# Side-chain substitutions in a nanobody against a Spiroplasma surface protein

The target was a BspA family leucine-rich repeat surface protein from Spiroplasma, possibly a single domain of it: MPKTIKEVPDKLPSEITSLNFMFLGASQFNQDLSTWDVSRVEDMVGTFANTLAFNQDISKWDSSKVVDMGYMFYKASLFNKDLSKWNVNEVLWHGWFAKNSEFENDPNKWPKFKN

The starting nanobody, numbered sequentially like the target, was: QVQLVESGGGLVQAGGSLRLSCAASGFISIRANSYWYRQAPGKEREWVAAIIPILDTIEYADSVKGRFTISRDNAKNTVYLQMNSLKPEDTAVYYCYVSSRHTYWGQGTQVTVSA

Every structure here, and every gain, loss or neutral effect, was estimated by computation rather than measured.

## Trial 1: T57Y, Y97D and S100R

The predicted binding outcome for T57Y, Y97D and S100R was a large loss against the template, meaning the best design so far. In the starting nanobody, CDR2's Thr57 had grazed target Tyr71. In CDR3, Tyr97 had hydrogen-bonded to target Asp43, and the Ser100 backbone to target Ser18.

The variant could not be placed reliably on the target. An aspartate near target Asp43 may have been repelled, but no substitution was tested separately.

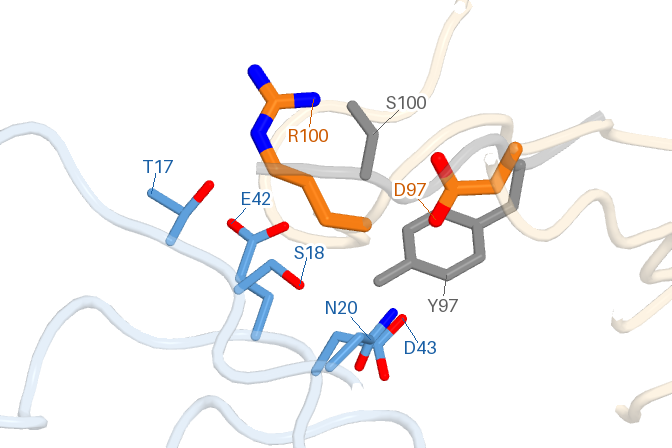
S100R and Y97D are overlaid on the earlier pose near target Ser18 and Asp43, with old side chains gray, new ones orange and target residues blue. The close-ups each come from a single predicted structure, whose polar contacts are dashed; a bond that most other predictions lack is treated as absent in the text.

## Trial 2: L55I

What L55I did, basically, was leave predicted binding as it was. Like leucine, isoleucine at this CDR2 position lay against target Phe21 and Tyr71, suggesting that either greasy shape suited these rings. The bond from binder Tyr97 to target Asp43 disappeared at no evident cost. The template was retained.

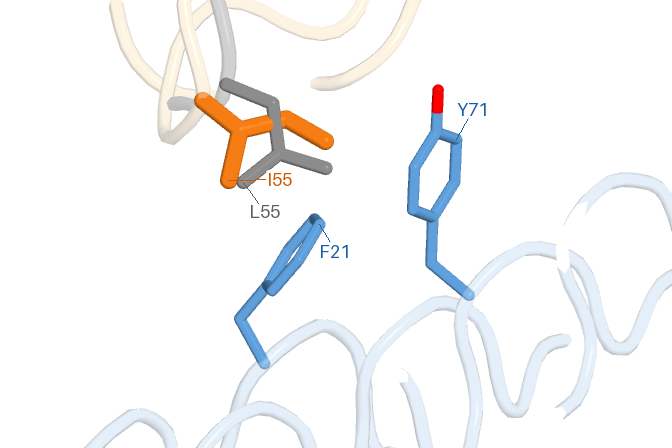
L55I is shown with target Phe21 and Tyr71.

## Trial 3: H102Y

With H102Y, recognition of the target was expected to continue essentially unaltered. In CDR3, His102 had only brushed target Glu15, Thr17 and Ser18, whereas tyrosine rested against Glu15. That closer contact brought no clear benefit, and histidine stayed.

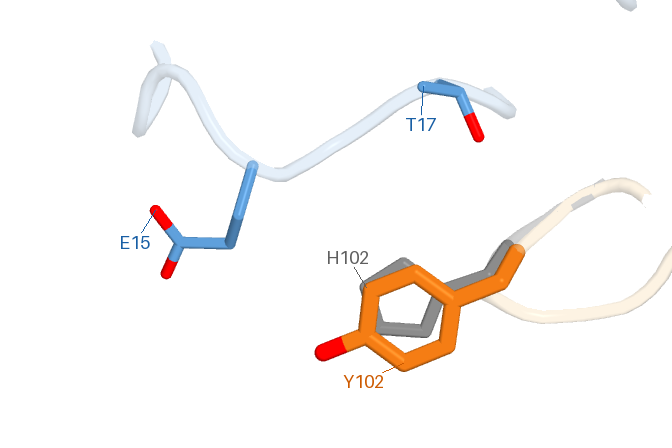
H102Y is shown with target Glu15 and Thr17.

## Trial 4: T57I, E59Y and Y97R

In silico, the affinity of the T57I, E59Y and Y97R variant declined relative to the template. Binder Glu59, in CDR2, had hydrogen-bonded to target Tyr71 and leaned on target Trp93. Its replacement accompanied changes to Thr57, near target Tyr71, and Tyr97, the partner of target Asp43.

Arginine might seem a natural match for that aspartate, but no dependable binding arrangement emerged to explain the result. The set was dropped.

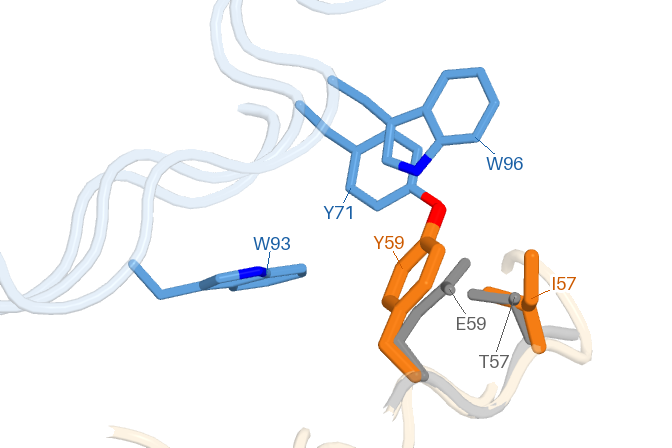
E59Y and T57I are overlaid on the earlier pose beside target Tyr71, Trp93 and Trp96.

## Trial 5: T57L, S99R and T103S

For T57L, S99R and T103S, the computed outcome was a heavy loss. Besides the peripheral Thr57, this set altered CDR3's Ser99, which had hydrogen-bonded to target Asn20 and Asp43, and Thr103, which had bonded to and nestled against target Glu42.

Arginine may have been too long for the serine's place, although the variant's position was too uncertain to confirm this. The template stood.

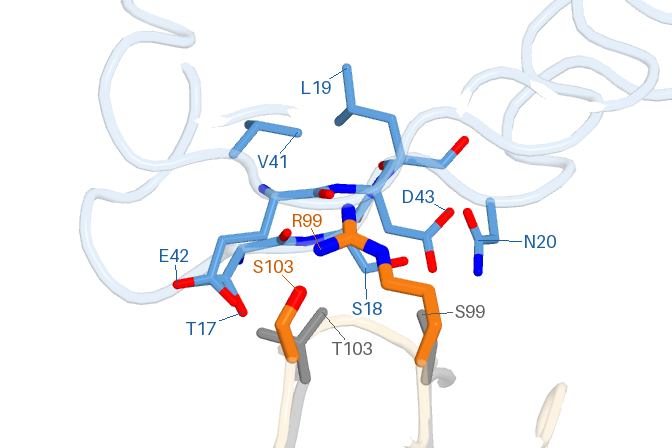
S99R and T103S are overlaid on the earlier pose near target Asn20, Glu42 and Asp43.

## Trial 6: I54T, L55S and H102W

Together, I54T, L55S and H102W sharply reduced predicted binding. In CDR2, Ile54 and Leu55 had both covered target Phe21, with Leu55 also reaching target Tyr71. Smaller, polar side chains plausibly gave up that hydrophobic cover, while tryptophan added bulk at the loosely engaged position 102. The model settled on no trustworthy complex, and none of the three was kept.

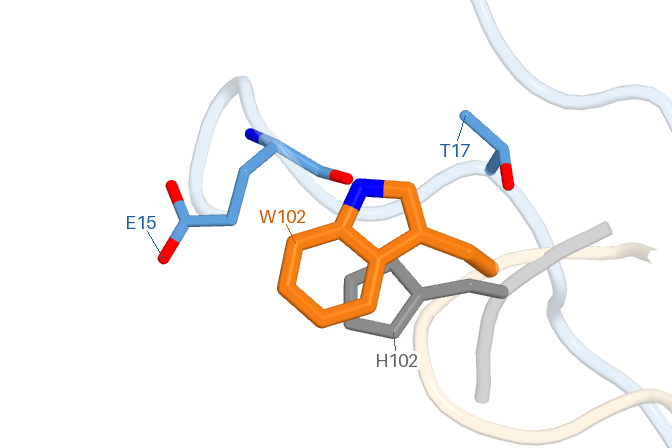
H102W is shown with target Glu15 and Thr17.

## Trial 7: L55I, E59S and H102R

With L55I, E59S and H102R, modelled recognition continued at about the template's level. Binder Ile55 preserved the contacts with target Phe21 and Tyr71, and Arg102 was as loosely engaged as histidine. Ser59 touched target Trp96, giving up glutamate's bond to Tyr71 and contact with Trp93.

Binder Tyr97 lost its bond to target Asp43, while new CDR3 backbone bonds to target Thr17 and Asn20 may have compensated. The template was unchanged.

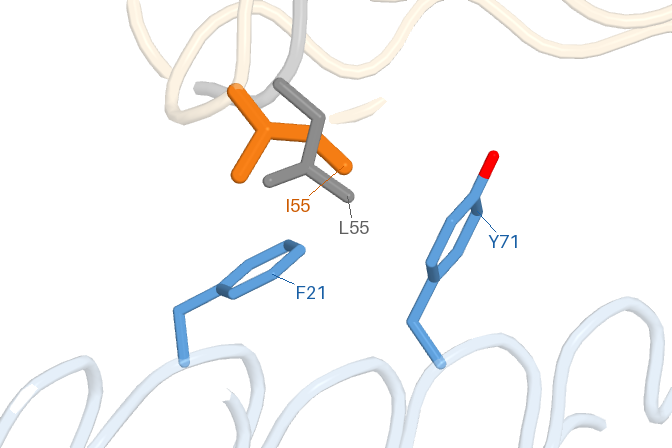
L55I is shown between target Phe21 and Tyr71.

## Trial 8: I52F, R101Y and H102F

The computed affinity of the I52F, R101Y and H102F variant improved over the template. In CDR2, Ile52 had touched target Phe21, Tyr71 and Trp93. Phenylalanine met Val45, Tyr71 and Trp93, a hydrophobic patch suited to a broad ring.

In CDR3, Tyr101 formed backbone-to-backbone hydrogen bonds with target Thr17 and Ser18, which arginine had only skimmed, and Phe102 settled against target Glu15. Binder Tyr35 replaced Tyr97 in bonding to target Asp43. This trial could not apportion the credit, and all three substitutions entered the template.

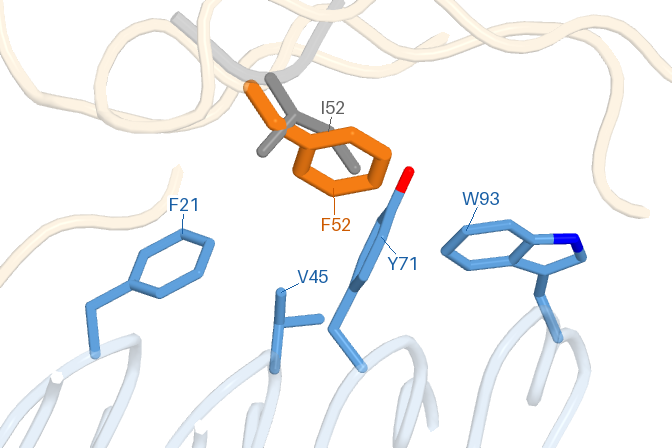
I52F is shown with target Phe21, Val45, Tyr71 and Trp93.

## Trial 9: N33S

The predicted outcome for N33S was a large gain. In CDR1, Asn33 had sat near target Asn20, Phe21, Asp43 and Val45 without engaging them firmly. Serine hydrogen-bonded to Asn20, as did binder Tyr35, while binder Ser99 and Ser100 let go of it.

Binder Tyr35 also gained contact with target Val45, and Ile54 with target Leu24. The shorter side chain probably allowed a closer fit. Ser33 was carried forward.

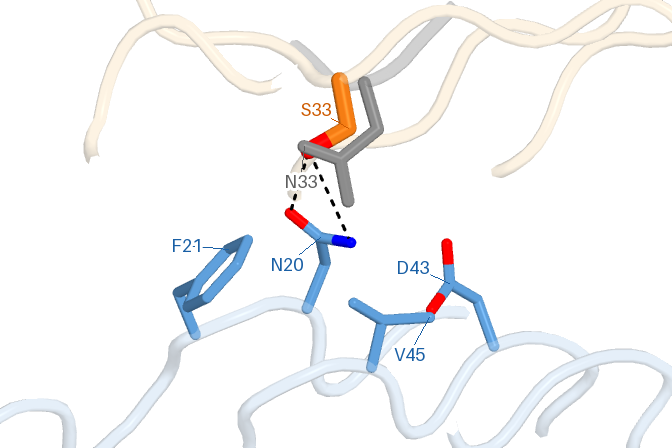
N33S is shown with target Asn20, Phe21, Asp43 and Val45.

## Trial 10: L55I, S99T and F102M

The net effect of L55I, S99T and F102M was to leave predicted binding about where it was. Binder Ile55 matched leucine's contacts. Thr99 kept the bond to target Asp43 and exchanged target Ser18 for Asn20, consistent with a small hydroxyl side chain fitting here.

Met102 relinquished phenylalanine's contacts with target Glu15 and Ile16, although binder Tyr101 now reached Ile16. Bonds from binder Tyr35 to target Asp43 and binder Trp105 to target Glu42 also lapsed. The set was not adopted.

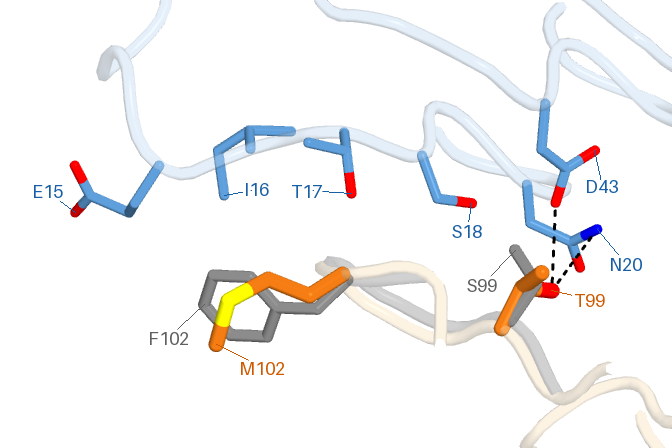
S99T and F102M are shown with target Glu15, Ile16, Ser18, Asn20 and Asp43.

## Trial 11: F52S, S99N and F102W

With F52S, S99N and F102W, recognition was expected to deteriorate severely. The set removed the ring that by now touched target Phe21, Val45, Tyr71 and Trp93. It also enlarged the serine bonded to target Ser18 and Asp43, and the ring beside target Glu15 and Ile16. No credible placement was found, leaving the cause unresolved and the template intact.

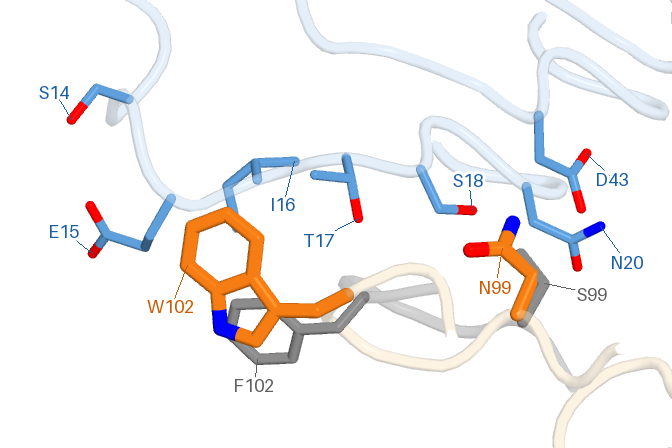
S99N and F102W are overlaid on the earlier pose near target Glu15, Ile16, Ser18 and Asp43.

## Trial 12: Y101L

In silico, the Y101L variant's affinity was on par with the template. Leucine touched target Ile16 where tyrosine had touched target Met22, and the backbone bonds to target Thr17 and Ser18 persisted. Main-chain pairing therefore seemed more important here than the ring. Tyr101 remained.

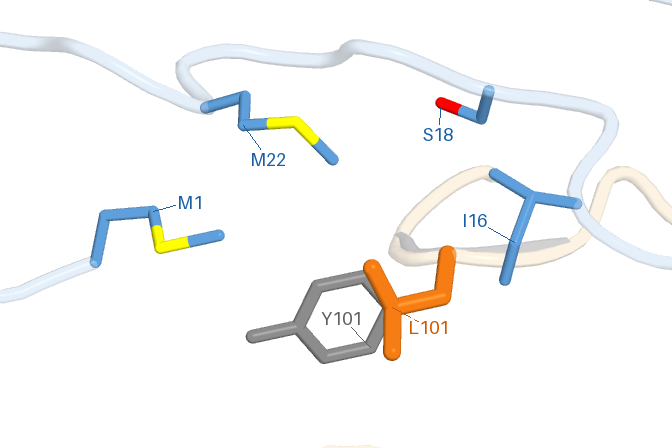
Y101L is shown with target Met1, Ile16, Ser18 and Met22.

## Trial 13: F52S

For F52S alone, the predicted outcome was a large loss. Serine was presumably too small and polar to cover target Phe21, Val45, Tyr71 and Trp93, and the variant had no well-defined position on the target. This substitution could by itself have accounted for trial 11. Phenylalanine stayed.

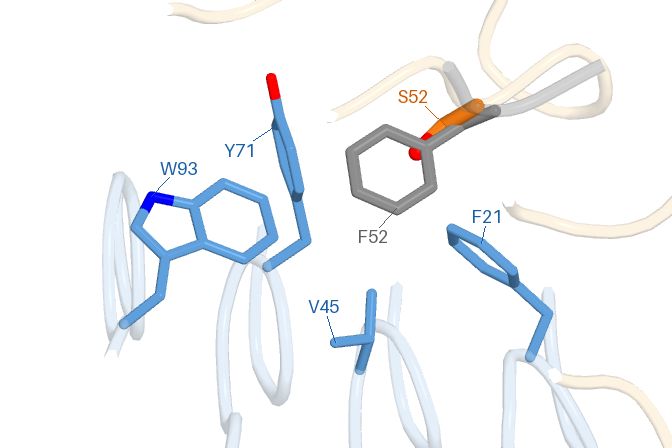
F52S is shown with target Phe21, Val45, Tyr71 and Trp93.

## Trial 14: F52V, L55Y and F102E

In combination, F52V, L55Y and F102E greatly reduced predicted binding. Binder Val52 no longer reached target Val45. Tyr55 traded target Leu24 for Tyr74 and a hydrogen bond to target Asn50, while Glu102 lost the close contacts with target Glu15 and Ile16.

Binder Ser33 and Tyr35 both lost their bonds to target Asn20, and Tyr35 its bond to Asp43. The new contacts apparently could not offset these losses, and the set was discarded.

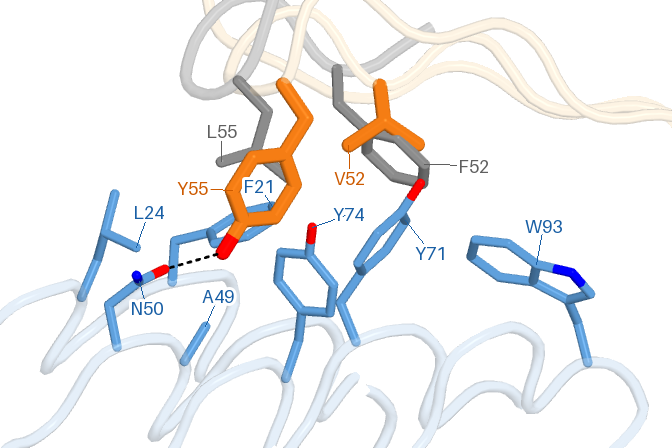
L55Y and F52V are shown with target Phe21, Leu24, Asn50, Tyr71, Tyr74 and Trp93.

## Trial 15: I54Y

With I54Y, modelled recognition deteriorated. Tyrosine touched target Phe21 and Leu24 just as isoleucine had, so the local contacts did not explain the decline. Farther away, binder Thr103 lost contact with target Ser18, and Trp105 its bond to target Glu42, perhaps because the bulky ring shifted the nanobody. The template was kept.

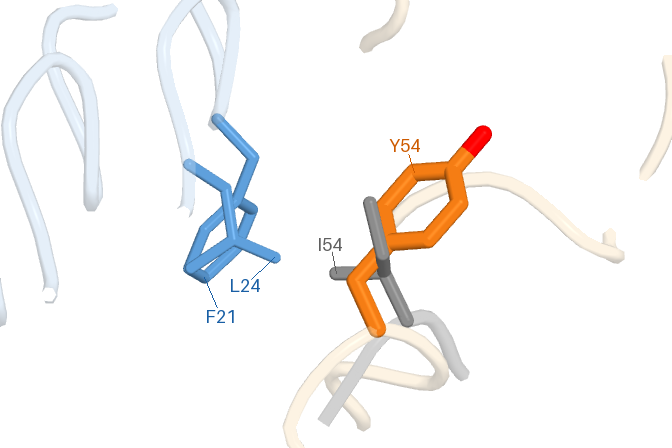
I54Y is shown with target Phe21 and Leu24.

## Trial 16: F52I

The F52I variant's computed affinity declined relative to the template. Isoleucine retained target Phe21, Tyr71 and Trp93 but, like valine, missed Val45. Binder Tyr35 again lost its bond to target Asp43 and leaned on Trp93 instead. This isolated reversal supported a real contribution from Phe52 within the model, probably through fuller coverage of the patch, and the ring was retained.

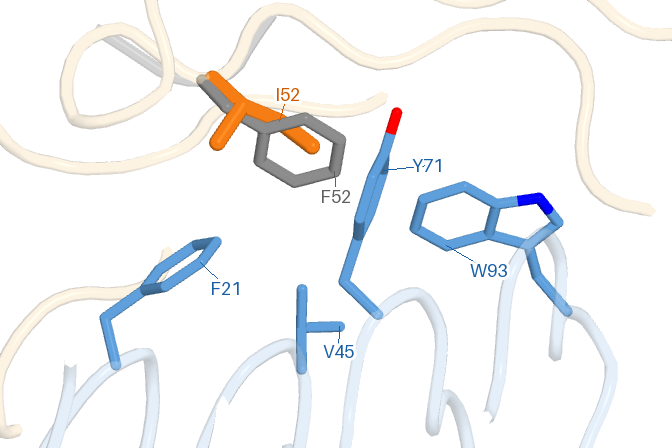
F52I is shown with target Phe21, Val45, Tyr71 and Trp93.

## Trial 17: S34L, I54E and S100R

The predicted outcome for S34L, I54E and S100R was a gain. Position 34, in CDR1, made no lasting target contact before or after. Binder Glu54 still lay against target Phe21 and Leu24, presumably through its methylene groups. Arg100 lost serine's backbone bond to target Ser18, and binder Tyr35 lost contact with target Val45.

These contacts did not explain the improvement, and no single substitution could be credited. All three were carried forward, so S100R, also present in trial 1, was tolerable in this setting.

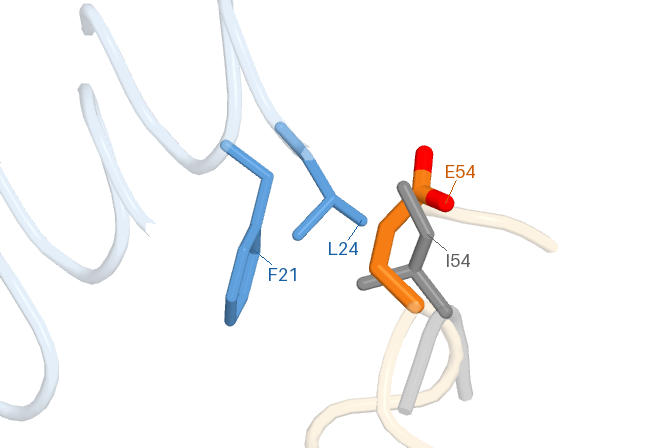
I54E is shown with target Phe21 and Leu24.

## The resulting design and the target's preferences

The best design came from trial 17 and carried N33S, S34L, I52F, I54E, S100R, R101Y and H102F. Its predicted binding was far better than the start's, with a confidently modelled interface: QVQLVESGGGLVQAGGSLRLSCAASGFISIRASLYWYRQAPGKEREWVAAIFPELDTIEYADSVKGRFTISRDNAKNTVYLQMNSLKPEDTAVYYCYVSRYFTYWGQGTQVTVSA

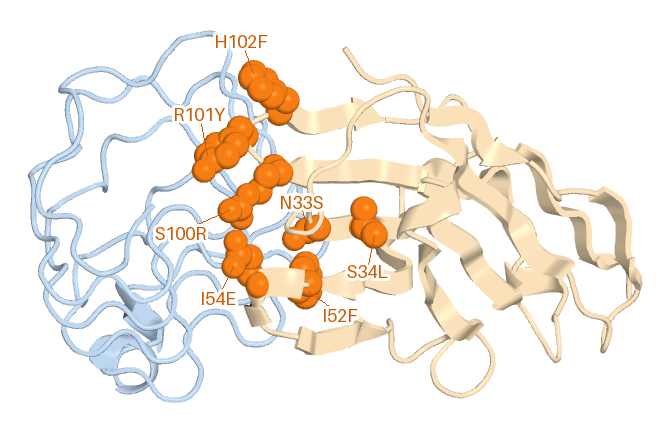
The final complex is shown with the target pale blue, the binder pale orange and side chains that differ from the start as orange spheres.

Across the target's loops, the predictions favored hydrophobic cover beside well-placed hydrogen bonds. The clearest preferences were phenylalanine at binder position 52, against target Phe21, Val45, Tyr71 and Trp93, and a small serine at 33, bonded to target Asn20. Position 55 accepted leucine or isoleucine, while 54 accommodated isoleucine or, alongside other changes, glutamate.

The favored polar network joined binder Tyr35 to target Asn20 and Asp43, Ser99 to target Ser18 and Asp43, and Thr103 and Trp105 to target Glu42. Position 101 paired its backbone with target Thr17 and Ser18 as either tyrosine or leucine, and 102 tolerated several side chains. Binder Glu59 bonded to target Tyr71 and Trp96, though it appeared replaceable. Framework Tyr37, Glu44, Arg45 and Trp47, never varied, surrounded target Leu92, with Glu44 forming a salt bridge to target Lys114.

The predictions argued against shrinking binder position 52, especially to serine, and against tyrosine at 54. On weaker evidence from combined substitutions, they also disfavored charge at 97, side chains larger than threonine at 99, and small polar residues at both 54 and 55.